Side-chain swaps in an antibody Fv against Kushneria YfhG

The target was the YfhG lipoprotein from Kushneria: MRYRFLPWLCAALLLLGGCQANQTQQTTGIQCYTHGIPTLVDNGCMLPTWVAFGLKSQTADDGWRDQVLQYMDGDTLREKLVRATALAWGDAEHWEEASRLFENNIDQAPVGIRPLLEQWQGGLAQRRHMQDSSQRQGEDTAELKAHIKRLRQENDRLSAKLDALTAIEESMNQRRSSP

The starting Fv, numbered sequentially along each chain, was: VH: EVQLVESGGGLIQPGGSLRLSCAASGLTISSVAMSWVRQAPGKGLEWVSVIVIDGKTYYADSVKGRFTISRDNSKNTLYLQMNSLRAEDTAVYYCARVSLSNESWGQGTLVTVSS VL: DIQMTQSPSSLSASVGDRVTITCQASQDGLNLLNWYQQKPGKAPKLLIYDITSLKTGVPSRFSGSGSGTDFTFTISSLQPEDIATYYCQQFDLWNTTFGQGTRLEIK

Computed backbone of the complex, before any changes:
């Protein structure tokens, strides 16, 4: 295989991905601030800012989450959807609340982010379902273990009864063989 | 009622260090984000630093590496340690509660850095 | 990061006039934008938070509006006690930026 194609392939890939991406980043257009808490202002930055917030929510620690939740604790649509998102990737104990917030509020969201929120709602529902299934398996296993214990106890009881009957039979045989 | 009282300002030479304090009452500083904002004489407001509930800290580029925000929850007091002071750090320094609708500010303490 | 360009830098108006102050952000997106009033020798006072929400106790003659990168603060009928410097502020919980301020005076 001739190796001079490797530099050409790398250059072509860079031009299609890296170099072309860098060149298009120099074009005109308004920059979106993606490091903050998103709003529902329906413009070209709404979707990117919600995506960035969702990604941050997935990787952030509980301190970040608590700060966001404390700050966005009101009853506006924005606040409810922000809390739903932050809770969706938090502790499992909060997933029911996150699900309720999505369920009650997604239909009111701007159409530009509604499919995104629906995807997040679906993912949360899947995580909850898997958690419930794992809990049921643990409960089923505990029930089976309890049943096995009961069966073992019954077997021991029956074995002891059989042993006692055998001893009585042997005693009766010895009485018969005595004069 | 929330009260924030700054202290520790004064006159210091360039390169010096100073520690500002902000004593809080009516407010538990560990339960909210707290910030420092400064205002040079005759100029506008400039954010300096914030400490958030979990203790993480953030700084304006102009002070990063030189200033340290901290708090002592047992004394309910916010601090700003200022090192390597420059003439452009001359300002009234305010501590403030970061809140969506209930922001509170202290009265400010003047720091003058002059050669 | 975000820069806030506030205009005008100073403004003179008569009692009863409608006063408008604008603030332009260097980036679009999802900003918490507030308006403050500062009287000489006093700490800043929050008037409007989250673009349009009036803080409790603030007179209804104050209002805020805007979206994207363009935000407006309005006093519908100027009163003598409204002499102050006004600032816009964009922040998230991790950093913040103030506009340069608008000094409002009575003619």
């Amino acid at each position: 295989m001739r190796y001079r194609f490797l530099p050409w392939l790398c250059a072509a890939l860079l031009l299609l991905g890296g170099c072309q991406a860098n060149q298009t980043q120099q074009t005109t257009g308004i920059q979106c601030y993606t490091h903050g808490i998103p709003t529902l202002v329906d413009n070209g930055c709404m979707l990117p800012t919600w995506v960035a917030f969702g990604l941050k929510s997935q990787t952030a620690d509980d301190g970040w989450r608590d700060q966001v939740l404390q700050y966005m604790d009101g009853d506006t649509l924005r606040e409810k959807l922000v809390r739903a998102t932050a809770l969706a990737w938090g502790d499992a104990e909060h997933w029911e609340e996150a699900s309720r917030l999505f369920e009650n509020n997604i239909d009111q969201a701007p159409v530009g982010i509604r499919p995104l929120l629906e995807q997040w709602q679906g993912g949360l529902a899947q995580r909850r379902h898997m958690q419930d299934s794992s809990q049921r398996q643990g409960e089923d296993t505990a029930e089976l273990k309890a049943h096995i214990k009961r069966l073992r106890q019954e077997n021991d009881r029956l074995s002891a009864k059989l042993d006692a009957l055998t001893a009585i039979e042997e005693s009766m045989n010895q009485r018969r063989s005595s004069p | 009622e929330v009260q924030l009282v700054e202290s520790g300002g004064g006159l210091i030479q360039p390169g010096g260090s100073l520690r500002l304090s902000c004593a809080a009452s009516g407010l538990t500083i560990s339960s909210v984000a707290m910030s420092w904002v400064r205002q040079a004489p005759g100029k506008g407001l400039e954010w300096v630093s914030v400490i958030v509930i979990d203790g993480k800290t953030y700084y304006a580029d102009s002070v990063k590496g030189r200033f340290t925000i901290s708090r002592d929850n047992s004394k309910n007091t916010l601090y700003l340690q200022m090192n390597s002071l420059r003439a452009e750090d001359t300002a009234v320094y305010y501590c403030a509660r970061v809140s969506l609708s209930n922001e509170s500010w202290g009265q400010g303490t003047l720091v003058t850095v002059s050669s | 990061d975000i820069q806030m360009t506030q205009s005008p830098s100073s403004l003179s108006a008569s009692v009863g006039d409608r006063v408008t102050i604008t603030c332009q952000a260097s980036q679009d997106g999802l900003n918490l934008l507030n308006w403050y009033q500062q009287k000489p020798g006093k700490a800043p006072k929050l008037l409007i938070y989250d673009i349009t929400s009036l803080k409790t106790g603030v007179p209804s003659r104050f209002s805020g509006s805007g979206s994207g990168t363009d935000f407006t603060f309005t006093i519908s009928s100027l009163q003598p006690e409204d002499i102050a410097t006004y600032y816009c502020q964009q922040f998230d919980l991790w950093n913040t930026t103030f506009g340069q301020g608008t000094r409002l005076e009575i003619k």

All structures and binding effects below were a model's predictions, plausible guesses rather than measurements.

The first mutant combined heavy-chain S99→W / light-chain N31→L. The serine had grazed target Y71, and the asparagine target Y33 and T39. What these swaps produced was far weaker predicted binding. The complex could not be modelled reliably, so no contacts explained the loss, and the starting design remained the incumbent, or best so far.

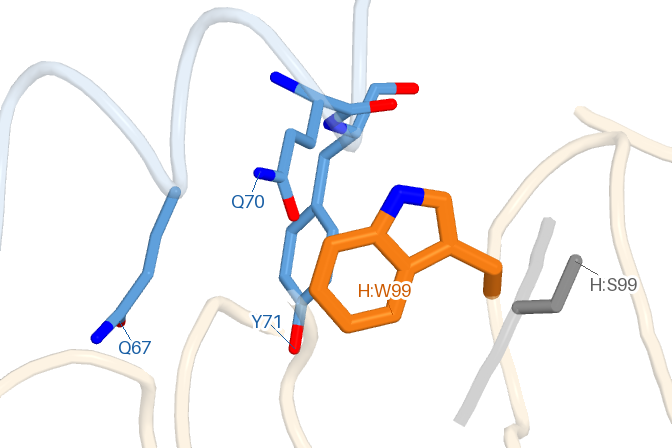
Heavy-chain S99→W near target Q67, Q70 and Y71, with the old side chain gray, the new one orange and the target blue. The close-ups each come from a single predicted structure, whose polar contacts are dashed; a bond that most other predictions lack is treated as absent in the text.

In heavy-chain S31→N / light-chain L30→M, the serine had brushed target Q70 and the leucine had rested on target T49. The pair left predicted binding about as it was. The asparagine still only brushed Q70, and the methionine skimmed target T39, suggesting that the T49 contact mattered little. Neither swap was kept.

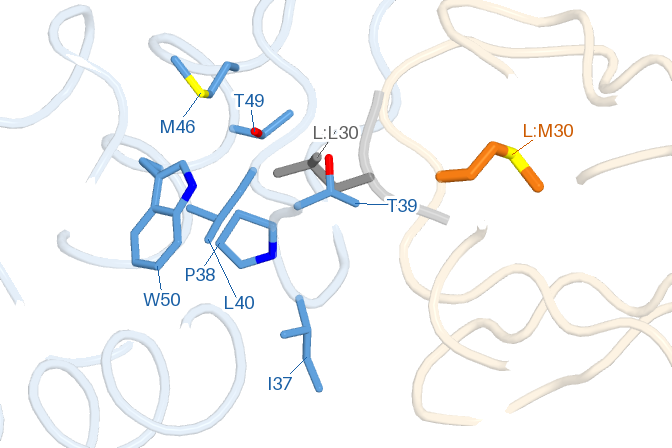
Light-chain L30→M near target I37, T39 and T49.

Light-chain D28→L / L30→M replaced an aspartate lying against target I30 and C45, along with the same leucine. With these swaps applied, binding was expected to persist roughly unchanged. The new leucine met target G29 and Q31, and the methionine met target Y33, but light-chain L93 lost target Q67 and Y71. Gains and losses probably cancelled, and the incumbent stayed.

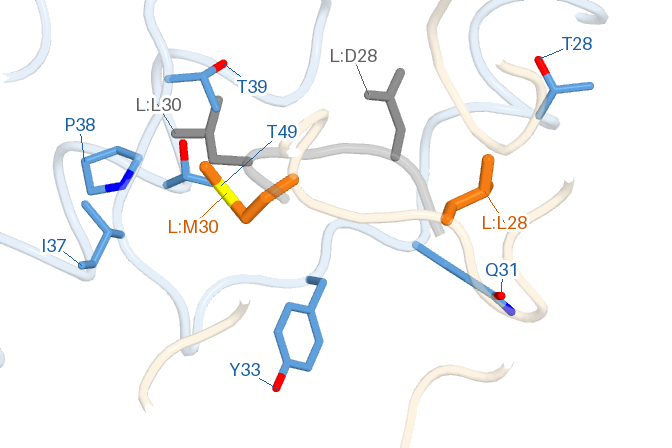
Light-chain D28→L / L30→M near target Q31, Y33 and T49.

Light-chain L30→N / L93→W / W94→M altered residues that had touched, respectively, target T49, target Q67 and Y71, and target W64 and Q67. The result was essentially unaltered predicted binding. The asparagine made only glancing contacts, the new tryptophan lay against target W64 and V68, and the methionine against Q67. One tryptophan may simply have stood in for the other beside this helix. The mutant was set aside.

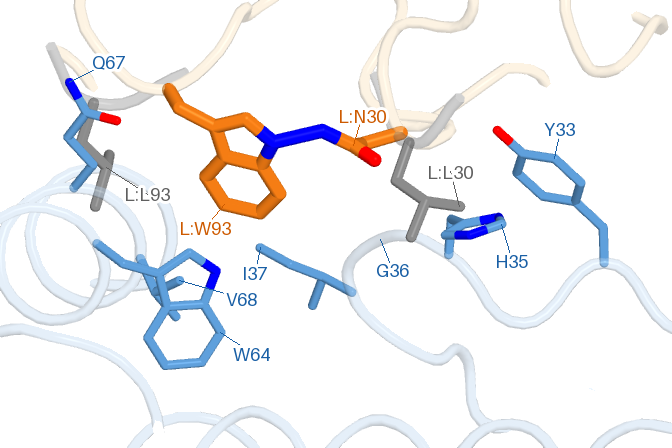
Light-chain L93→W / L30→N near target Y33, W64 and V68, with the old binder overlaid on the new pose.

Heavy-chain V32→T / light-chain L32→A changed a valine just reaching target Q70 and a leucine pressed against target Y71. These swaps strengthened predicted binding, and the mutant became the incumbent. Threonine, shaped like valine but carrying a hydroxyl, settled against Q70 and hydrogen-bonded to it. The alanine only skimmed target Y71 and R78, while light-chain N31 gained hydrogen bonds to target I37 and R78. The new polar partner, relief of crowding, or both could have been responsible.

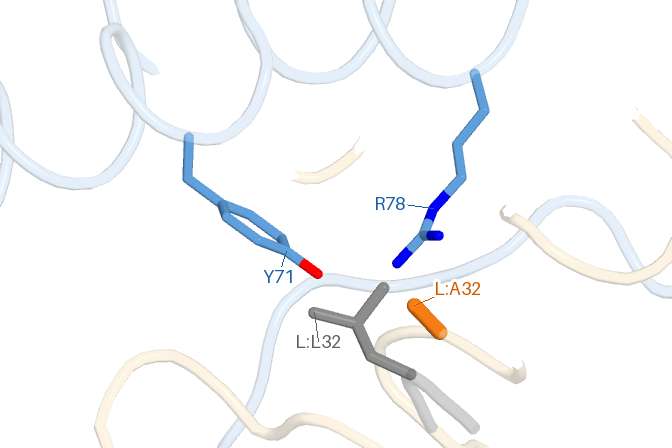
Light-chain L32→A beside target Y71 and R78.

Next came light-chain D28→S / L30→I / N31→L. The aspartate had paired backbones with target Q31 and Y33, the leucine had grazed target I37 and T39, and the asparagine had bonded to the I37 backbone. With this trio, binding was predicted to weaken, so the incumbent stood. The serine made no lasting contact and the isoleucine very little, while the new leucine met target W64 and bonded to I37 through its backbone. The Fv shifted and heavy-chain T32 lost target Q70, suggesting that this light-chain loop helped position both chains.

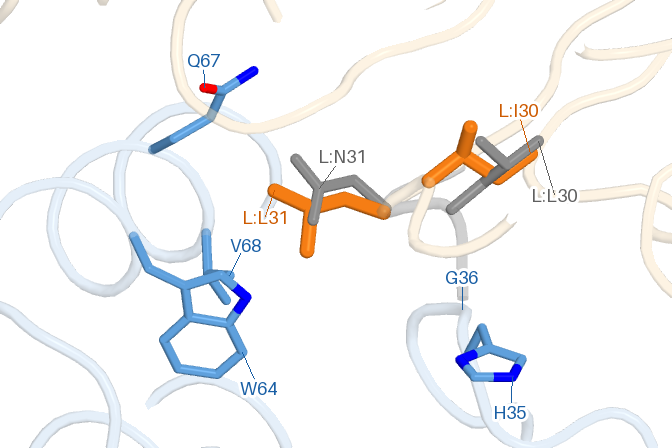
Light-chain N31→L / L30→I near target H35, G36 and W64, with the old binder overlaid on the new pose.

In heavy-chain V52→Y / light-chain T96→V, the valine had sat against target Q67, while the threonine had no regular partner on the target. What the pair produced was tighter predicted binding, and both swaps were carried forward. The tyrosine stayed on Q67, and the new valine remained off the interface. A broad ring may have covered the glutamine better, though the contacts showed no clear gain and light-chain N31 even lost its bond to target I37.

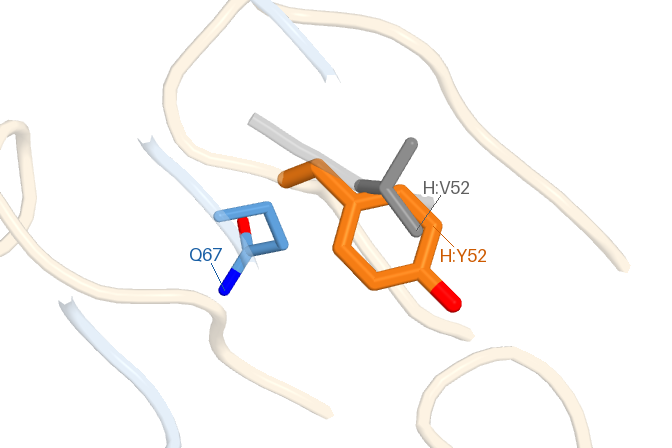
Heavy-chain V52→Y beside target Q67.

Heavy-chain Y58→S / light-chain A32→L replaced a tyrosine with no lasting target contact and an alanine at the edge of target T39, Y71 and R78. The combination weakened predicted binding and was dropped. The restored leucine contacted target I37, Y71 and M72, but heavy-chain A33 and I53 lost their backbone hydrogen bonds to target Q70 and Q67. Added light-chain bulk may have levered the heavy chain off the helix, although the missing tyrosine could also have mattered.

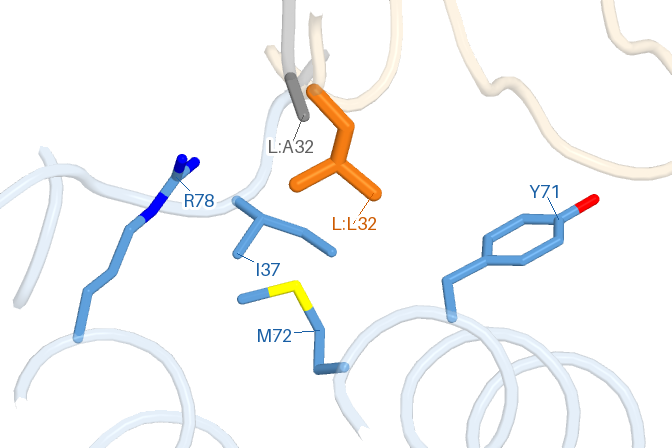
Light-chain A32→L among target I37, Y71, M72 and R78, with the old binder overlaid on the new pose.

Light-chain N31→I / N95→K removed two asparagines, the first now just reaching target T39 and the second lacking a steady target contact. With these swaps, binding was expected to weaken, and the incumbent held. The isoleucine fitted against target G36 and I37, and the lysine found no partner. However, light-chain I2 lost target Y33 and light-chain L93 lost target Q67 and Y71, which probably outweighed the local gain.

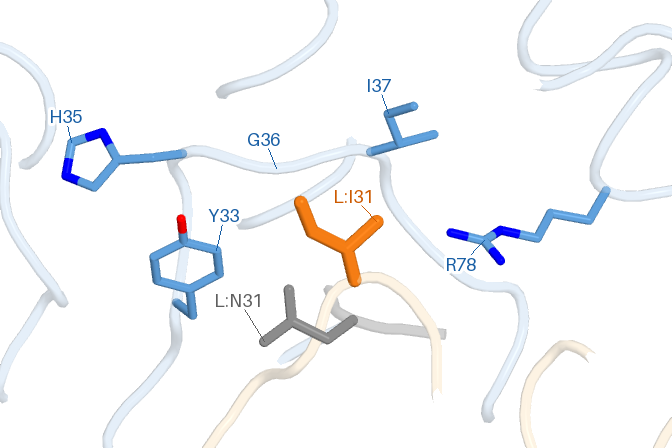
Light-chain N31→I near target G36, I37 and R78.

In heavy-chain I53→P / light-chain N95→G, the isoleucine had lain against target Q67 and Q70, with a backbone hydrogen bond to Q67, while the asparagine had been off the interface. The result was far weaker predicted binding, and neither swap was kept. The Fv moved, and neither new residue held the target. Proline lacks a backbone NH and restricts loop shape, so it plausibly broke this anchor, while glycine may have loosened its own loop.

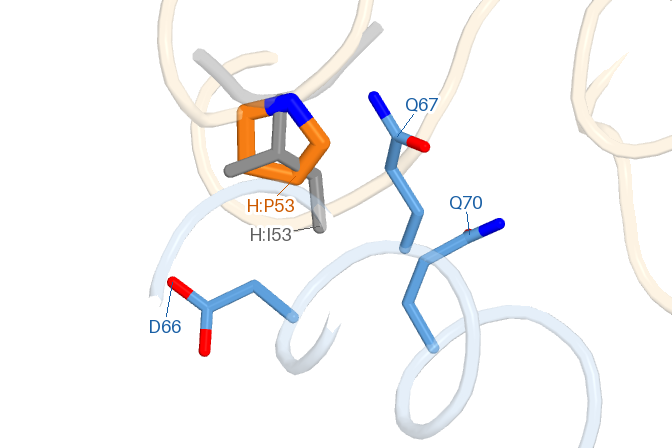
Heavy-chain I53→P near target D66, Q67 and Q70.

Heavy-chain A33→Y / K56→Q came with light-chain L30→K. The alanine's backbone had bonded to target Q70, the lysine had brushed target D61, and the leucine target Y33 and T39. These swaps sharply weakened predicted binding and were discarded. None of the new residues made more than passing contact, and the hydrogen bonds from heavy-chain positions 32, 33 and 53 disappeared. The tyrosine was perhaps too large to let the helix sit close.

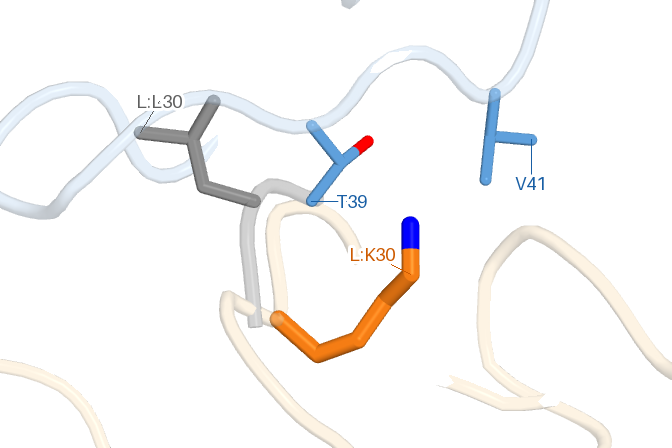
Light-chain L30→K near target T39 and V41, with the old binder overlaid on the new pose.

Heavy-chain S99→R / L100→S replaced a serine hydrogen-bonded to target D73 and a leucine nestled among target Y71, M72 and E79. With both applied, binding was predicted to weaken, leaving the incumbent in place. The arginine formed a salt bridge with D73. The new serine kept a backbone bond to Y71 but otherwise rested only on M72, and heavy-chain I53 lost target Q67. The charge pair apparently could not repay those losses.

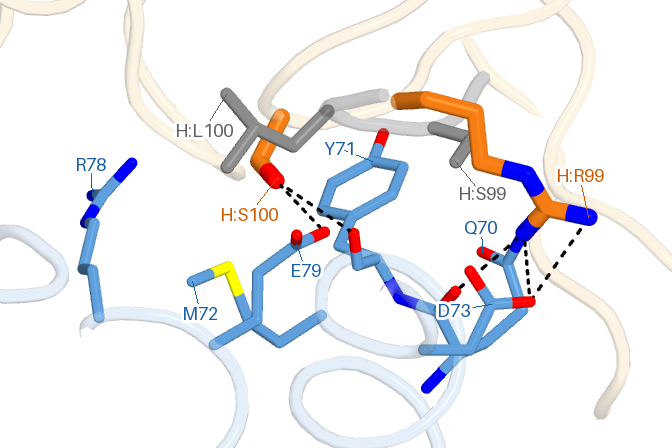
Heavy-chain S99→R / L100→S near target Y71, M72, D73 and E79.

Heavy-chain Y52→M / D54→N changed the tyrosine on target Q67 and an aspartate grazing target G63. What they produced was weaker predicted binding, so neither was retained. The methionine still met Q67, and the asparagine sat more firmly on G63. These contacts did not explain the decline, though it fitted a preference for a ring at heavy-chain position 52.

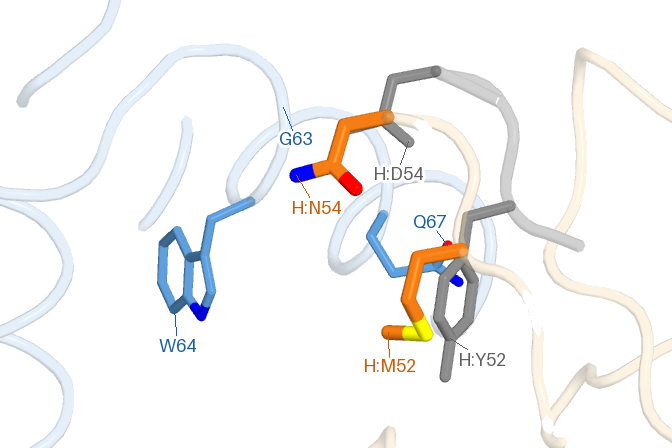
Heavy-chain Y52→M / D54→N near target G63, W64 and Q67.

Heavy-chain R97→H accompanied light-chain L30→W / I51→W. The arginine had formed a salt bridge with target D73, the leucine had skimmed target Y33 and T39, and the isoleucine target V41. The set weakened predicted binding, and the incumbent remained. Both tryptophans spread over the target loop between Y33 and V41, but the histidine offered D73 only a hydrogen bond, and heavy-chain T32 lost target Q70. The extra surface seemingly did not make up for those polar interactions.

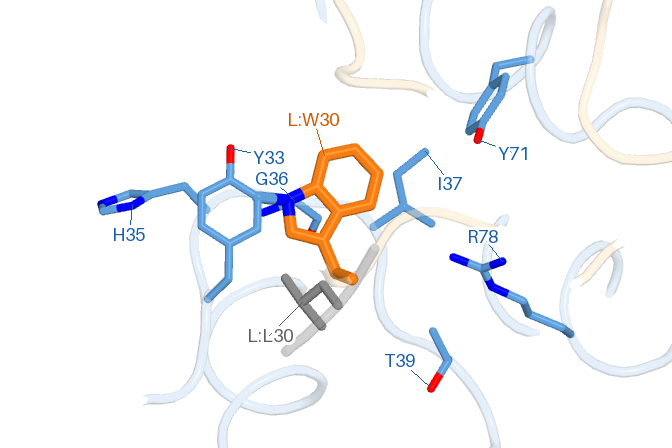
Light-chain L30→W near target Y33, G36, I37 and R78.

Heavy-chain D54→S / S101→M came with light-chain F91→G. The aspartate had grazed target G63, the serine had hydrogen-bonded to target E79, and the phenylalanine had leaned on target Y71. With these swaps, binding was predicted to strengthen, making this mutant the incumbent. The methionine stretched across target T76 and E79, while the new serine and glycine made little or no contact. Light-chain G29 paired backbones with target Y33 as light-chain D92 lost its bond there, and light-chain N31 and I51 settled on target V41. Methionine's reach, the room left by the ring, or one less negative charge near an acidic stretch could each have helped.

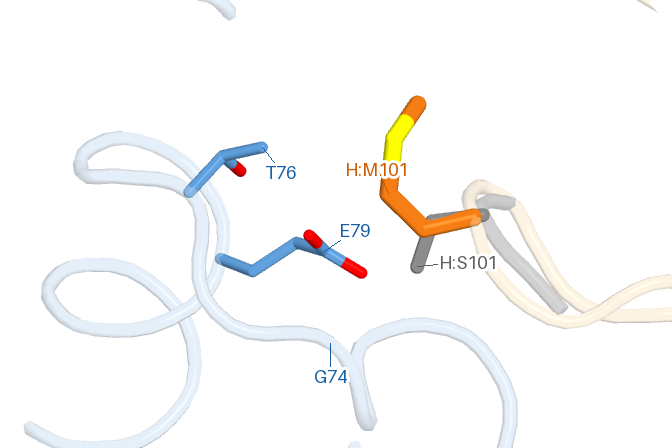
Heavy-chain S101→M near target G74, T76 and E79.

That mutant was the best overall, with far stronger predicted binding than the start. It carried heavy-chain V32→T / V52→Y / D54→S / S101→M and light-chain L32→A / F91→G / T96→V: VH: EVQLVESGGGLIQPGGSLRLSCAASGLTISSTAMSWVRQAPGKGLEWVSVIYISGKTYYADSVKGRFTISRDNSKNTLYLQMNSLRAEDTAVYYCARVSLMNESWGQGTLVTVSS VL: DIQMTQSPSSLSASVGDRVTITCQASQDGLNALNWYQQKPGKAPKLLIYDITSLKTGVPSRFSGSGSGTDFTFTISSLQPEDIATYYCQQGDLWNVTFGQGTRLEIK

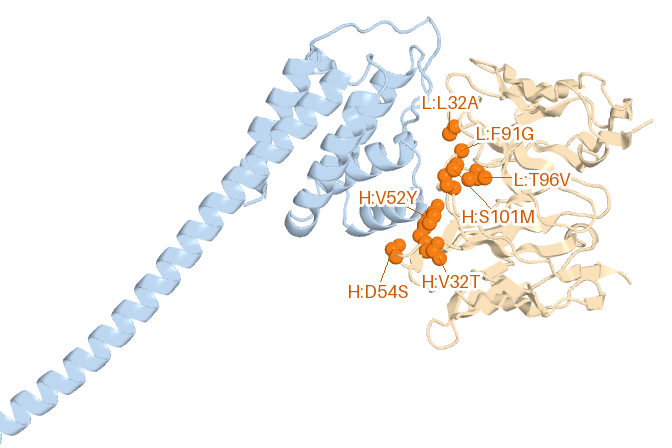
The final complex, with the target pale blue, the binder pale orange and the changed side chains as orange spheres.

Overall, the predictions favored a close fit to the target helix bearing Q67, Q70 and Y71. On the heavy chain, that meant a small hydroxyl side chain at 32, a small residue at 33, an aromatic ring at 52 and an intact backbone hydrogen bond at 53. They also favored a positive charge at heavy-chain 97 and small polar residues at 99 and 102 around target D73, with hydrophobic side chains at 100 and 101 reaching toward target E79. Because swaps always came in groups, these individual preferences remained inferences.

On the light chain, the favored design had small residues at 32 and 91, asparagine at 31, acidic residues at 50 and 92 facing target R78, and large hydrophobic residues at 93 and 94 against target I37 and the helix. The predictions argued against proline at heavy-chain 53, bulk at heavy-chain 33 or 99, hydrophobic replacements for light-chain N31, and extra contact bought at the cost of the heavy chain's hydrogen bonds to target Q67 and Q70.